Student: Which surface does this minibinder cover on its target, an SRPBCC domain-containing protein from Nocardia?

The target: MSRSRARLHTIDGYVLRFERDLVWQPPERLWSLLTEERTPAVGGPAPVRSTNAHVEAGELVGVEPPRRLEYRWRHDGAVAGTVRWSFEADPDLGVRVELRQTLPDGLARLRPELLAAWHVQLELFFAATQGDIRCPWPADRVAALTARYAAGLGE

The starting binder: SITEEELELFLAIRKKLMKIRNKLPPEEAKKKVKEKFDKSPEARDLYYETMPEVLKLLKKLGFKPNQ

Computed backbone of the complex, before any changes:
């Protein structure tokens, strides 16, 4: 519960949201890791690797370094919505991270898989901010979390 | 909330990972970490799941971020 807020943000149907605090890290560190030191520009390709098989990163629609990166995402070649990463500095906590994804009615069945994949991607992203060696994508954990999220959504 | 057992396990895992990182070139270190976590996916999951809360606790206790 306290490690993720995604389950509480599914009520509006088609917005998935995670919010987490990470101590010691400034927004600039997270921005650098997210963009892989590239300079993103509106209208250009999102520099973010997609580790979620259902999410293909598309064109950038918002860039406000180091605080906000927003891009379209595609599913099976069609634009499905937007993904927004937000980093807000907090003098006591370090940084508050928000990940927000919109999706259309027709993809509602993907919500457990999307939640699980983002959950794991955020865990690995936070470890990378600490200089940890990147763990390979843990497909077994993603599958287990998918089942857990599906149960929580009443599927 | 983090239990004492979870904290102890987290710190033990982190110590091992830091030792691997400090001893080996990056590509070899990645391979070694994969091997260790393949043998204990429960340790992997605990480590990554608890990290934000453990770091908050360490900061509260006066620890400094690692170099």

Tutor: It covers a helix bearing Phe126, Ala127 and Gln130, the following stretch through Ile133 to Arg141, and a neighbouring loop around Trp24. The binder's third helix makes most of the contacts. Every structure and outcome here is a computed prediction, with no assay behind it.

Student: On that third helix, Leu55 touches target Trp24 and Gln130, while Lys59 meets target Val23, Trp24 and the Asp92 backbone. With methionine in place of Leu55 and tyrosine in place of Lys59, which way would binding move?

Tutor: Probably nowhere; the prediction stays flat, so the start remains the running best. Both replacements keep their packing partners. The hydrogen bond to Asp92 disappears, perhaps offset by one from binder Arg14 to the target's Gln130 backbone.

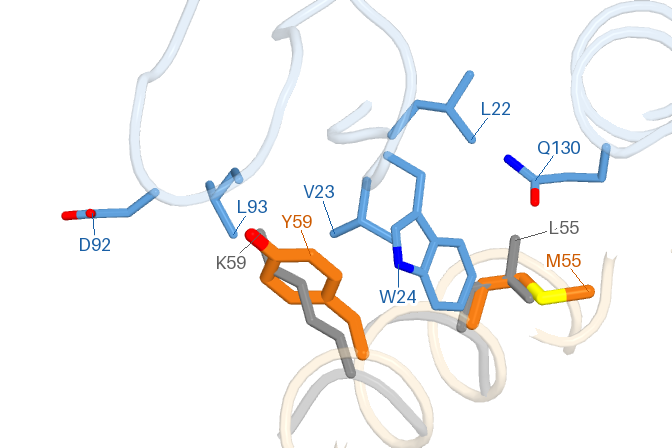
Methionine in place of Leu55 and tyrosine in place of Lys59, old side chains gray and new orange, with target Val23, Trp24, Asp92 and Gln130 in blue. Each close-up shows one of several predicted models, with close polar atoms joined by dashes; a bond that most other predictions lack is treated as absent in the text.

Student: Binder Asp45 forms a salt bridge with target Arg141, and Phe63, in the binder's tail, grazes target Trp24. Would serine in place of Asp45 and methionine in place of Phe63 compromise the hold?

Tutor: Yes, severely, by prediction. No reliable binding arrangement emerges. Losing the charge pair is a plausible cause, though neither mutation is isolated.

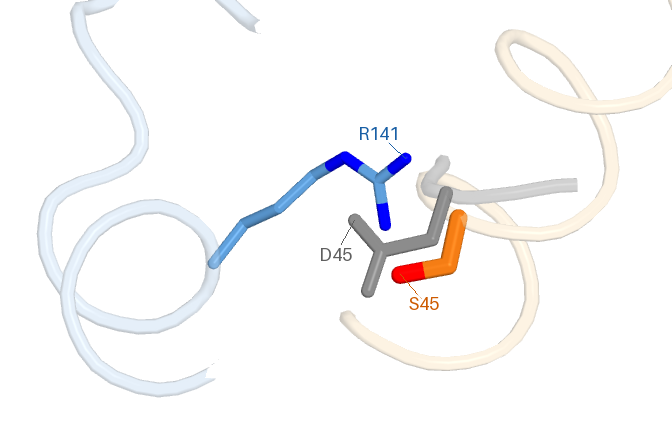
Serine in place of Asp45, overlaid on the earlier pose beside target Arg141.

Student: In the binder's third helix, Arg44 pairs with target Asp140 and lies against Cys135 and Pro138, while Met51 touches target Ala127. Would methionine in place of Arg44 and tryptophan in place of Met51 make binding worse or better?

Tutor: Far worse, the prediction says, with the binder's placement uncertain. Methionine cannot form the salt bridge, and tryptophan may be too bulky against the target helix.

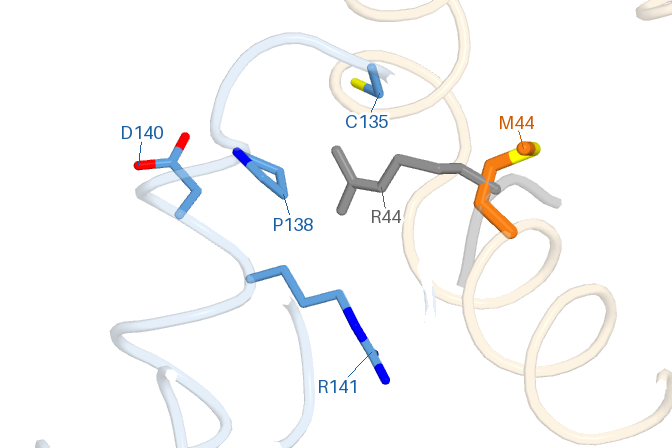
Methionine in place of Arg44, with target Cys135, Pro138 and Asp140.

Student: Say what leucine in place of Phe37 and lysine in place of Arg44 do to the interaction. Phe37, on the binder's second helix, skims target Cys135, which Arg44 also contacts.

Tutor: They are predicted to loosen it greatly, leaving no dependable pose. Lysine keeps the charge, so arginine's reach and broad hydrogen-bonding tip may matter, or the phenylalanine ring may support the binder's fold.

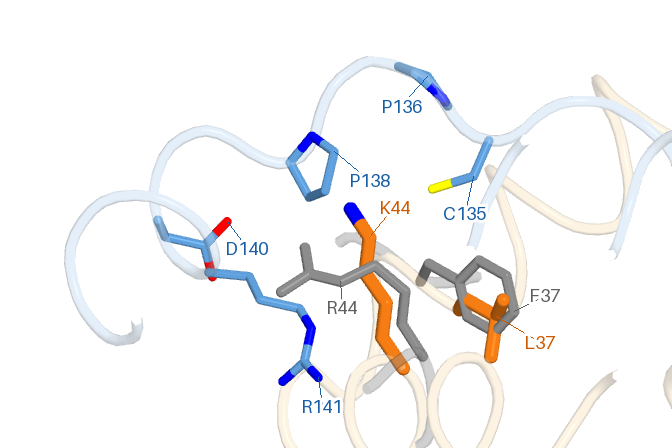
Lysine in place of Arg44 and leucine in place of Phe37, overlaid on the earlier pose near target Cys135 and Asp140.

Student: Binder Lys34 rests on target Pro136, and Leu55 on target Trp24 and Gln130. If the running best acquires arginine in place of Lys34 and proline in place of Leu55, where does binding go?

Tutor: Downward, by prediction. Arginine keeps the Pro136 contact, but proline retains only Trp24. Lost packing and proline's tendency to disrupt helices probably outweigh contacts gained elsewhere.

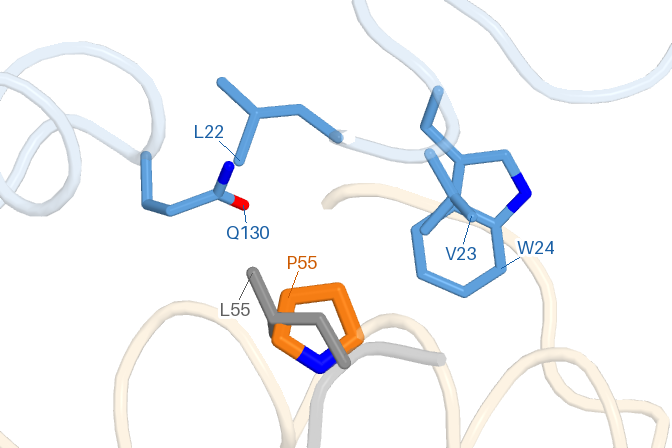
Proline in place of Leu55, with target Trp24 and Gln130.

Student: Binder Ala29 brushes target Ile133, and Glu49 pairs with target Arg141. Would tyrosine in place of Ala29 and serine in place of Glu49 compromise the hold?

Tutor: Unlikely; the modelled hold stays about the same, and neither is kept. Tyrosine settles against Ile133 while serine gives up the salt bridge, so a gain may cancel a loss.

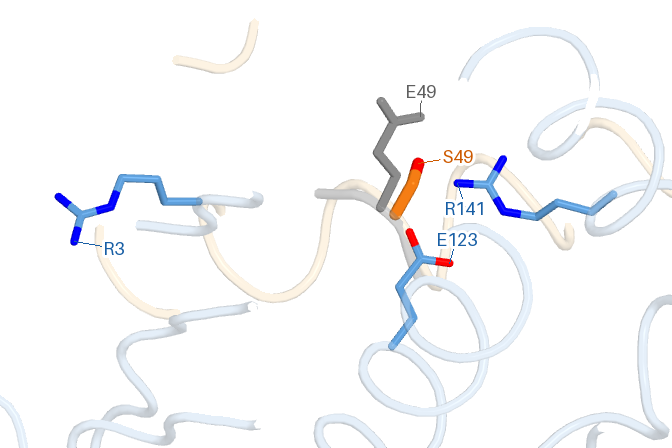
Serine in place of Glu49, with target Glu123 and Arg141.

Student: Along the binder's third helix, Pro52 meets target Phe126 and Lys56 meets target Val23. Would lysine in place of Pro52 and methionine in place of Lys56 bind worse or better?

Tutor: Much worse, as computed. Lys52 still reaches Phe126, but the binder shifts, Met56 only grazes the target, and binder Tyr48 and Lys59 lose some packing. Possibly the site by Phe126 suits a compact, uncharged residue.

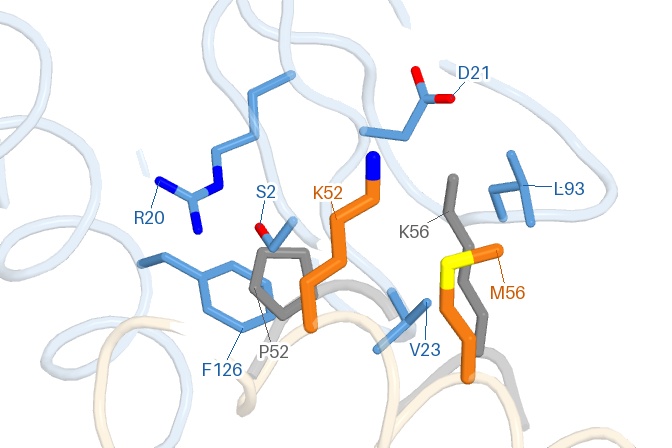
Lysine in place of Pro52 and methionine in place of Lys56, with target Arg20, Val23 and Phe126.

Student: Binder Leu55 lies against target Trp24, which binder Phe63 just reaches. Say what valine in place of each does to the interaction.

Tutor: It loosens the predicted interaction. Val55 touches target Phe126 and Gln130 but leaves Trp24, and Val63 makes no lasting contact. Valine may be too short to cover the tryptophan ring.

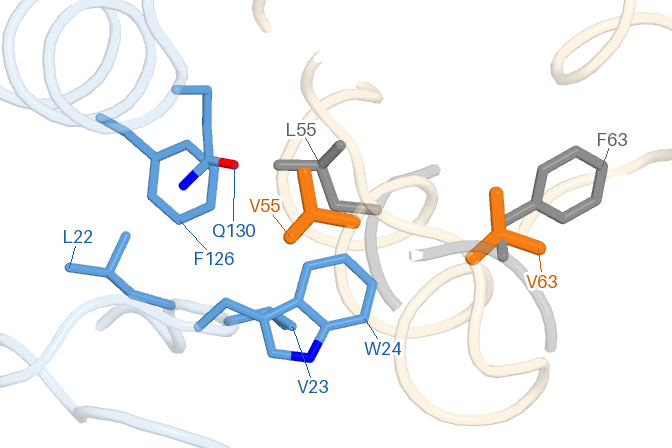
Valine in place of both Leu55 and Phe63, with target Trp24, Phe126 and Gln130.

Student: With proline in place of Asp45, the partner of target Arg141, and tyrosine in place of Phe63, at the edge of target Trp24, which way would binding move?

Tutor: Steeply downward in the prediction, with no trustworthy pose. Proline removes the salt bridge and may distort the helix, though tyrosine's share is unknown.

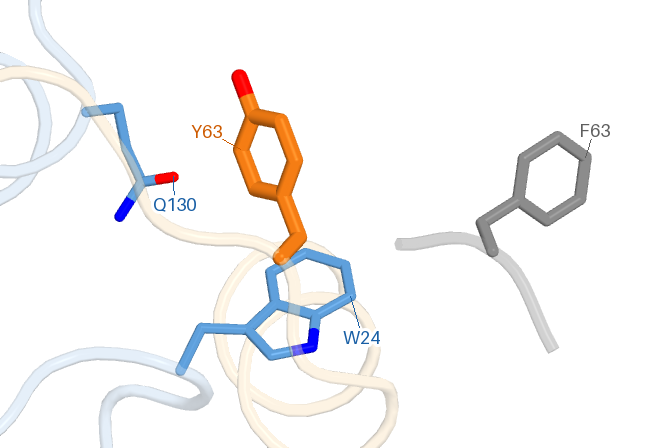
Tyrosine in place of Phe63, overlaid on the earlier pose near target Trp24 and Gln130.

Student: Binder Val33 sits against target Ile133, and Pro41 lightly touches target Asp140. Would phenylalanine in place of Val33 and arginine in place of Pro41 compromise the hold?

Tutor: Yes, the expected loss is large, and the binder cannot be placed reliably. The ring may crowd Ile133, or removing proline may unsettle the start of the third helix.

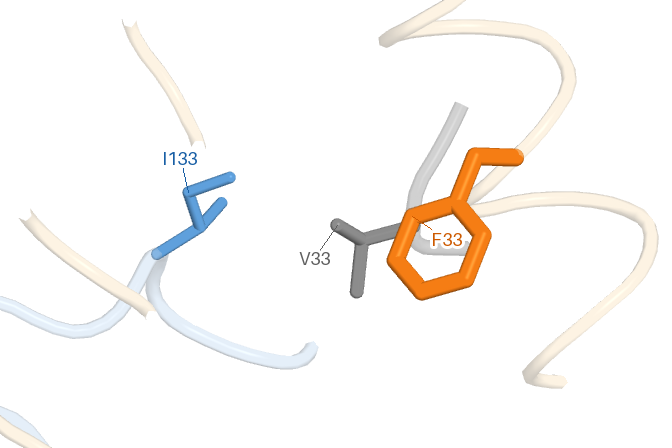
Phenylalanine in place of Val33, overlaid on the earlier pose beside target Ile133.

Student: Lys19, on the binder's first helix, has no regular target partner, and Met51 touches only target Ala127. Would glutamate in place of Lys19 and leucine in place of Met51 make binding worse or better?

Tutor: Better, by prediction, and both enter the running best. Leu51 contacts target Phe126, Ala127 and Gln130, suggesting that its branched, nonpolar end fits this helix more snugly. Glu19 still has no partner, though an indirect contribution is possible.

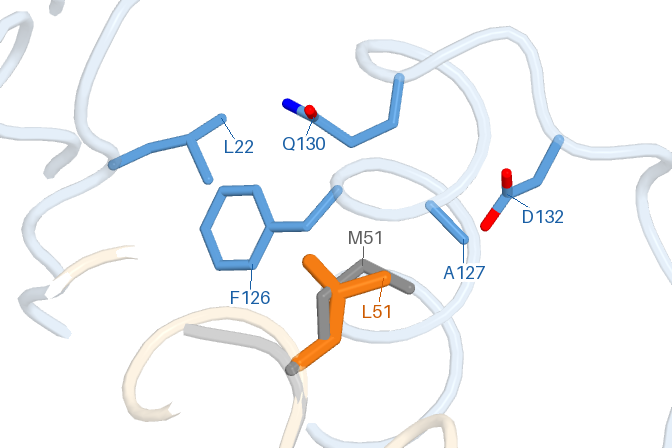
Leucine in place of Met51, with target Phe126, Ala127 and Gln130.

Student: Binder Ala29 now rests against target Ile133, and Asp45 still pairs with target Arg141. Say what methionine in place of Ala29 and serine in place of Asp45 do.

Tutor: They loosen the computed interaction drastically, and no convincing pose remains. Every design replacing Asp45 fares badly, which points to its salt bridge, although each carries another mutation.

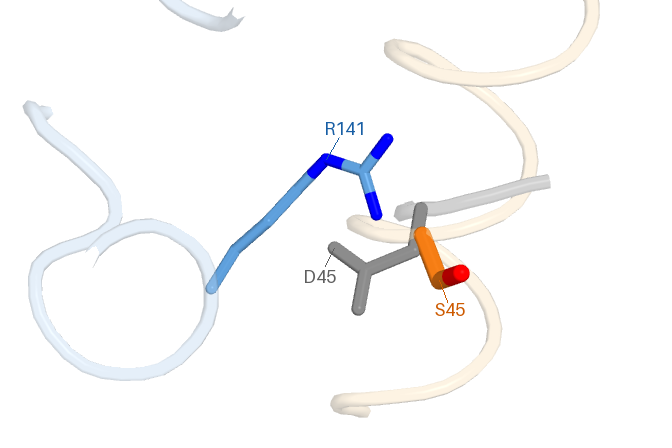
Serine in place of Asp45, overlaid on the earlier pose by target Arg141.

Student: Binder Lys30 now only skims target Ile133, and binder Glu53 has no consistent contact. If the running best acquires valine in place of Lys30 and aspartate in place of Glu53, where does binding go?

Tutor: Upward, the prediction says, and both are carried forward. Val30 nestles against target Ile133, Arg134 and Pro136. Asp53 forms a salt bridge with target Arg20, which binder Pro52 now touches too. Nonpolar packing on the loop, the new charge pair, or both could be responsible.

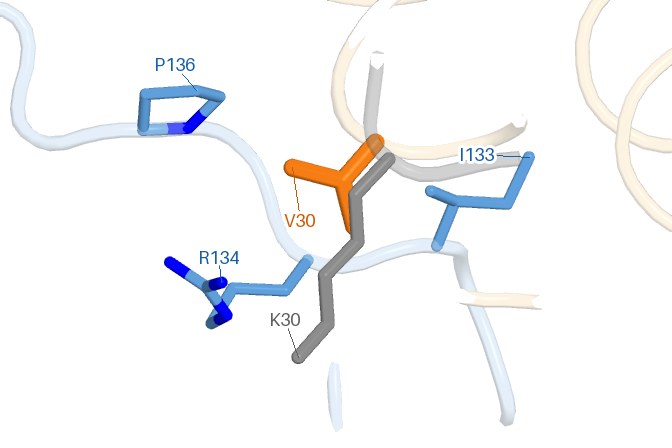
Valine in place of Lys30, with target Ile133, Arg134 and Pro136.

Student: Binder Val30 covers that target loop, and Leu51 the target helix. Would lysine in place of Val30 and methionine in place of Leu51 compromise the hold?

Tutor: Yes, the modelled hold weakens, so the running best stands. Lys30 reaches only target Ile133, and Met51 only target Ala127. The branched side chains apparently offer useful packing, though their shares cannot be separated.

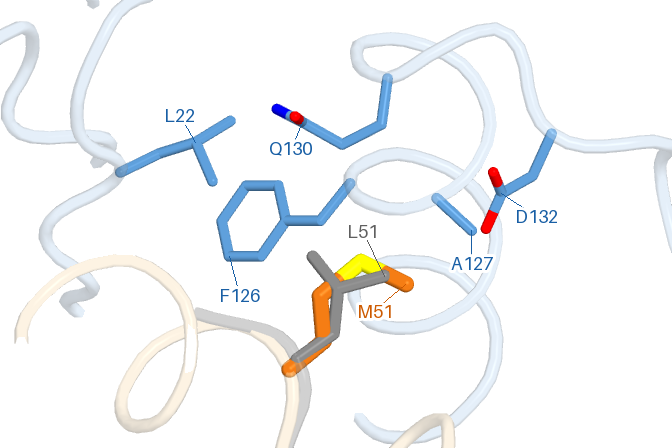
Methionine in place of Leu51, with target Phe126, Ala127 and Gln130.

Student: On the binder's first helix, Arg14 now pairs with target Asp132. Would threonine in place of Arg14, with methionine in place of Leu51 against the target helix, be worse or better?

Tutor: Far worse for predicted binding. Thr14 loses contact, Met51 again touches only target Ala127, and binder Phe37 leaves target Cys135. The drop exceeds that of the previous design, which shares Met51, hinting that the Asp132 salt bridge matters.

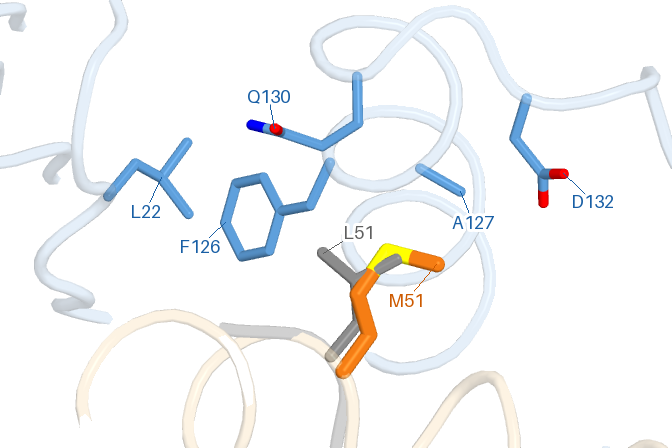
Methionine in place of Leu51, with target Phe126, Ala127 and Asp132.

Student: Binder Ile20 leans on target Ile133, and Glu49 pairs with target Arg141. Say what phenylalanine in place of Ile20 and glutamine in place of Glu49 do.

Tutor: They are expected to loosen the interaction greatly, leaving the pose unresolved. Glutamine lacks the charge, but the design with Ser49 tolerates that loss, so crowding by phenylalanine is a reasonable suspect. Its companion Tyr29 may compensate there, however, so the cause stays open.

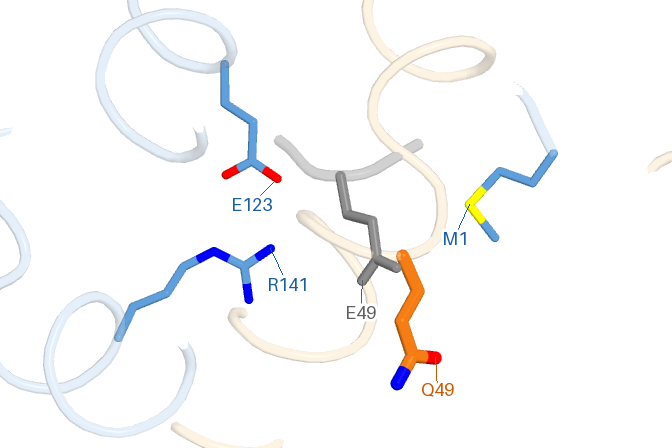
Glutamine in place of Glu49, overlaid on the earlier pose near target Glu123 and Arg141.

Student: Which design comes out best overall?

Tutor: The one carrying Glu19, Val30, Leu51 and Asp53. It is predicted to bind better than the start, with a confidently modelled interface.

Its sequence: SITEEELELFLAIRKKLMEIRNKLPPEEAVKKVKEKFDKSPEARDLYYETLPDVLKLLKKLGFKPNQ

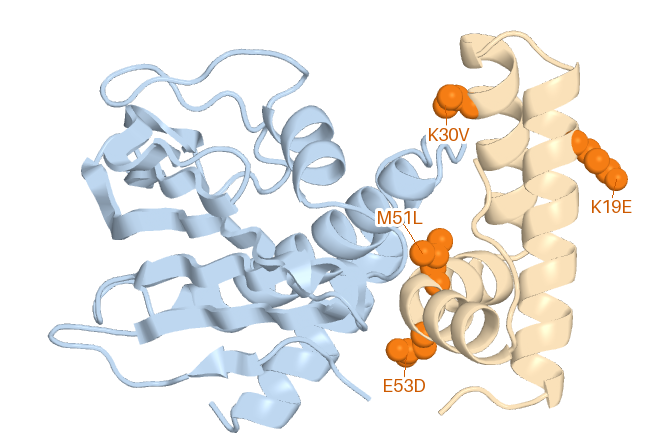
The whole final complex, target pale blue and binder pale orange, with side chains that differ from the start as orange spheres.

Student: What does this target want from a binder?

Tutor: The predictions favor closely fitted nonpolar side chains. Binder Tyr48, Leu51 and Pro52 cover the target helix around Phe126 and Ala127, while leucine or methionine at binder position 55 reaches target Trp24. Binder Ile20, Val30 and Val33 surround target Ile133.

They also favor complementary charges around that packing: binder Arg14 and Arg44 facing target Asp132 and Asp140, and binder Asp45 and Asp53 facing target Arg141 and Arg20. Binder Glu49 and Lys59 look more negotiable.

They disfavor replacing Arg14, Arg44 or Asp45, adding large rings at binder positions 20, 33 or 51, putting lysine at 52, and using proline or valine at 55. Because the mutations come in pairs, each preference for a single position remains an inference.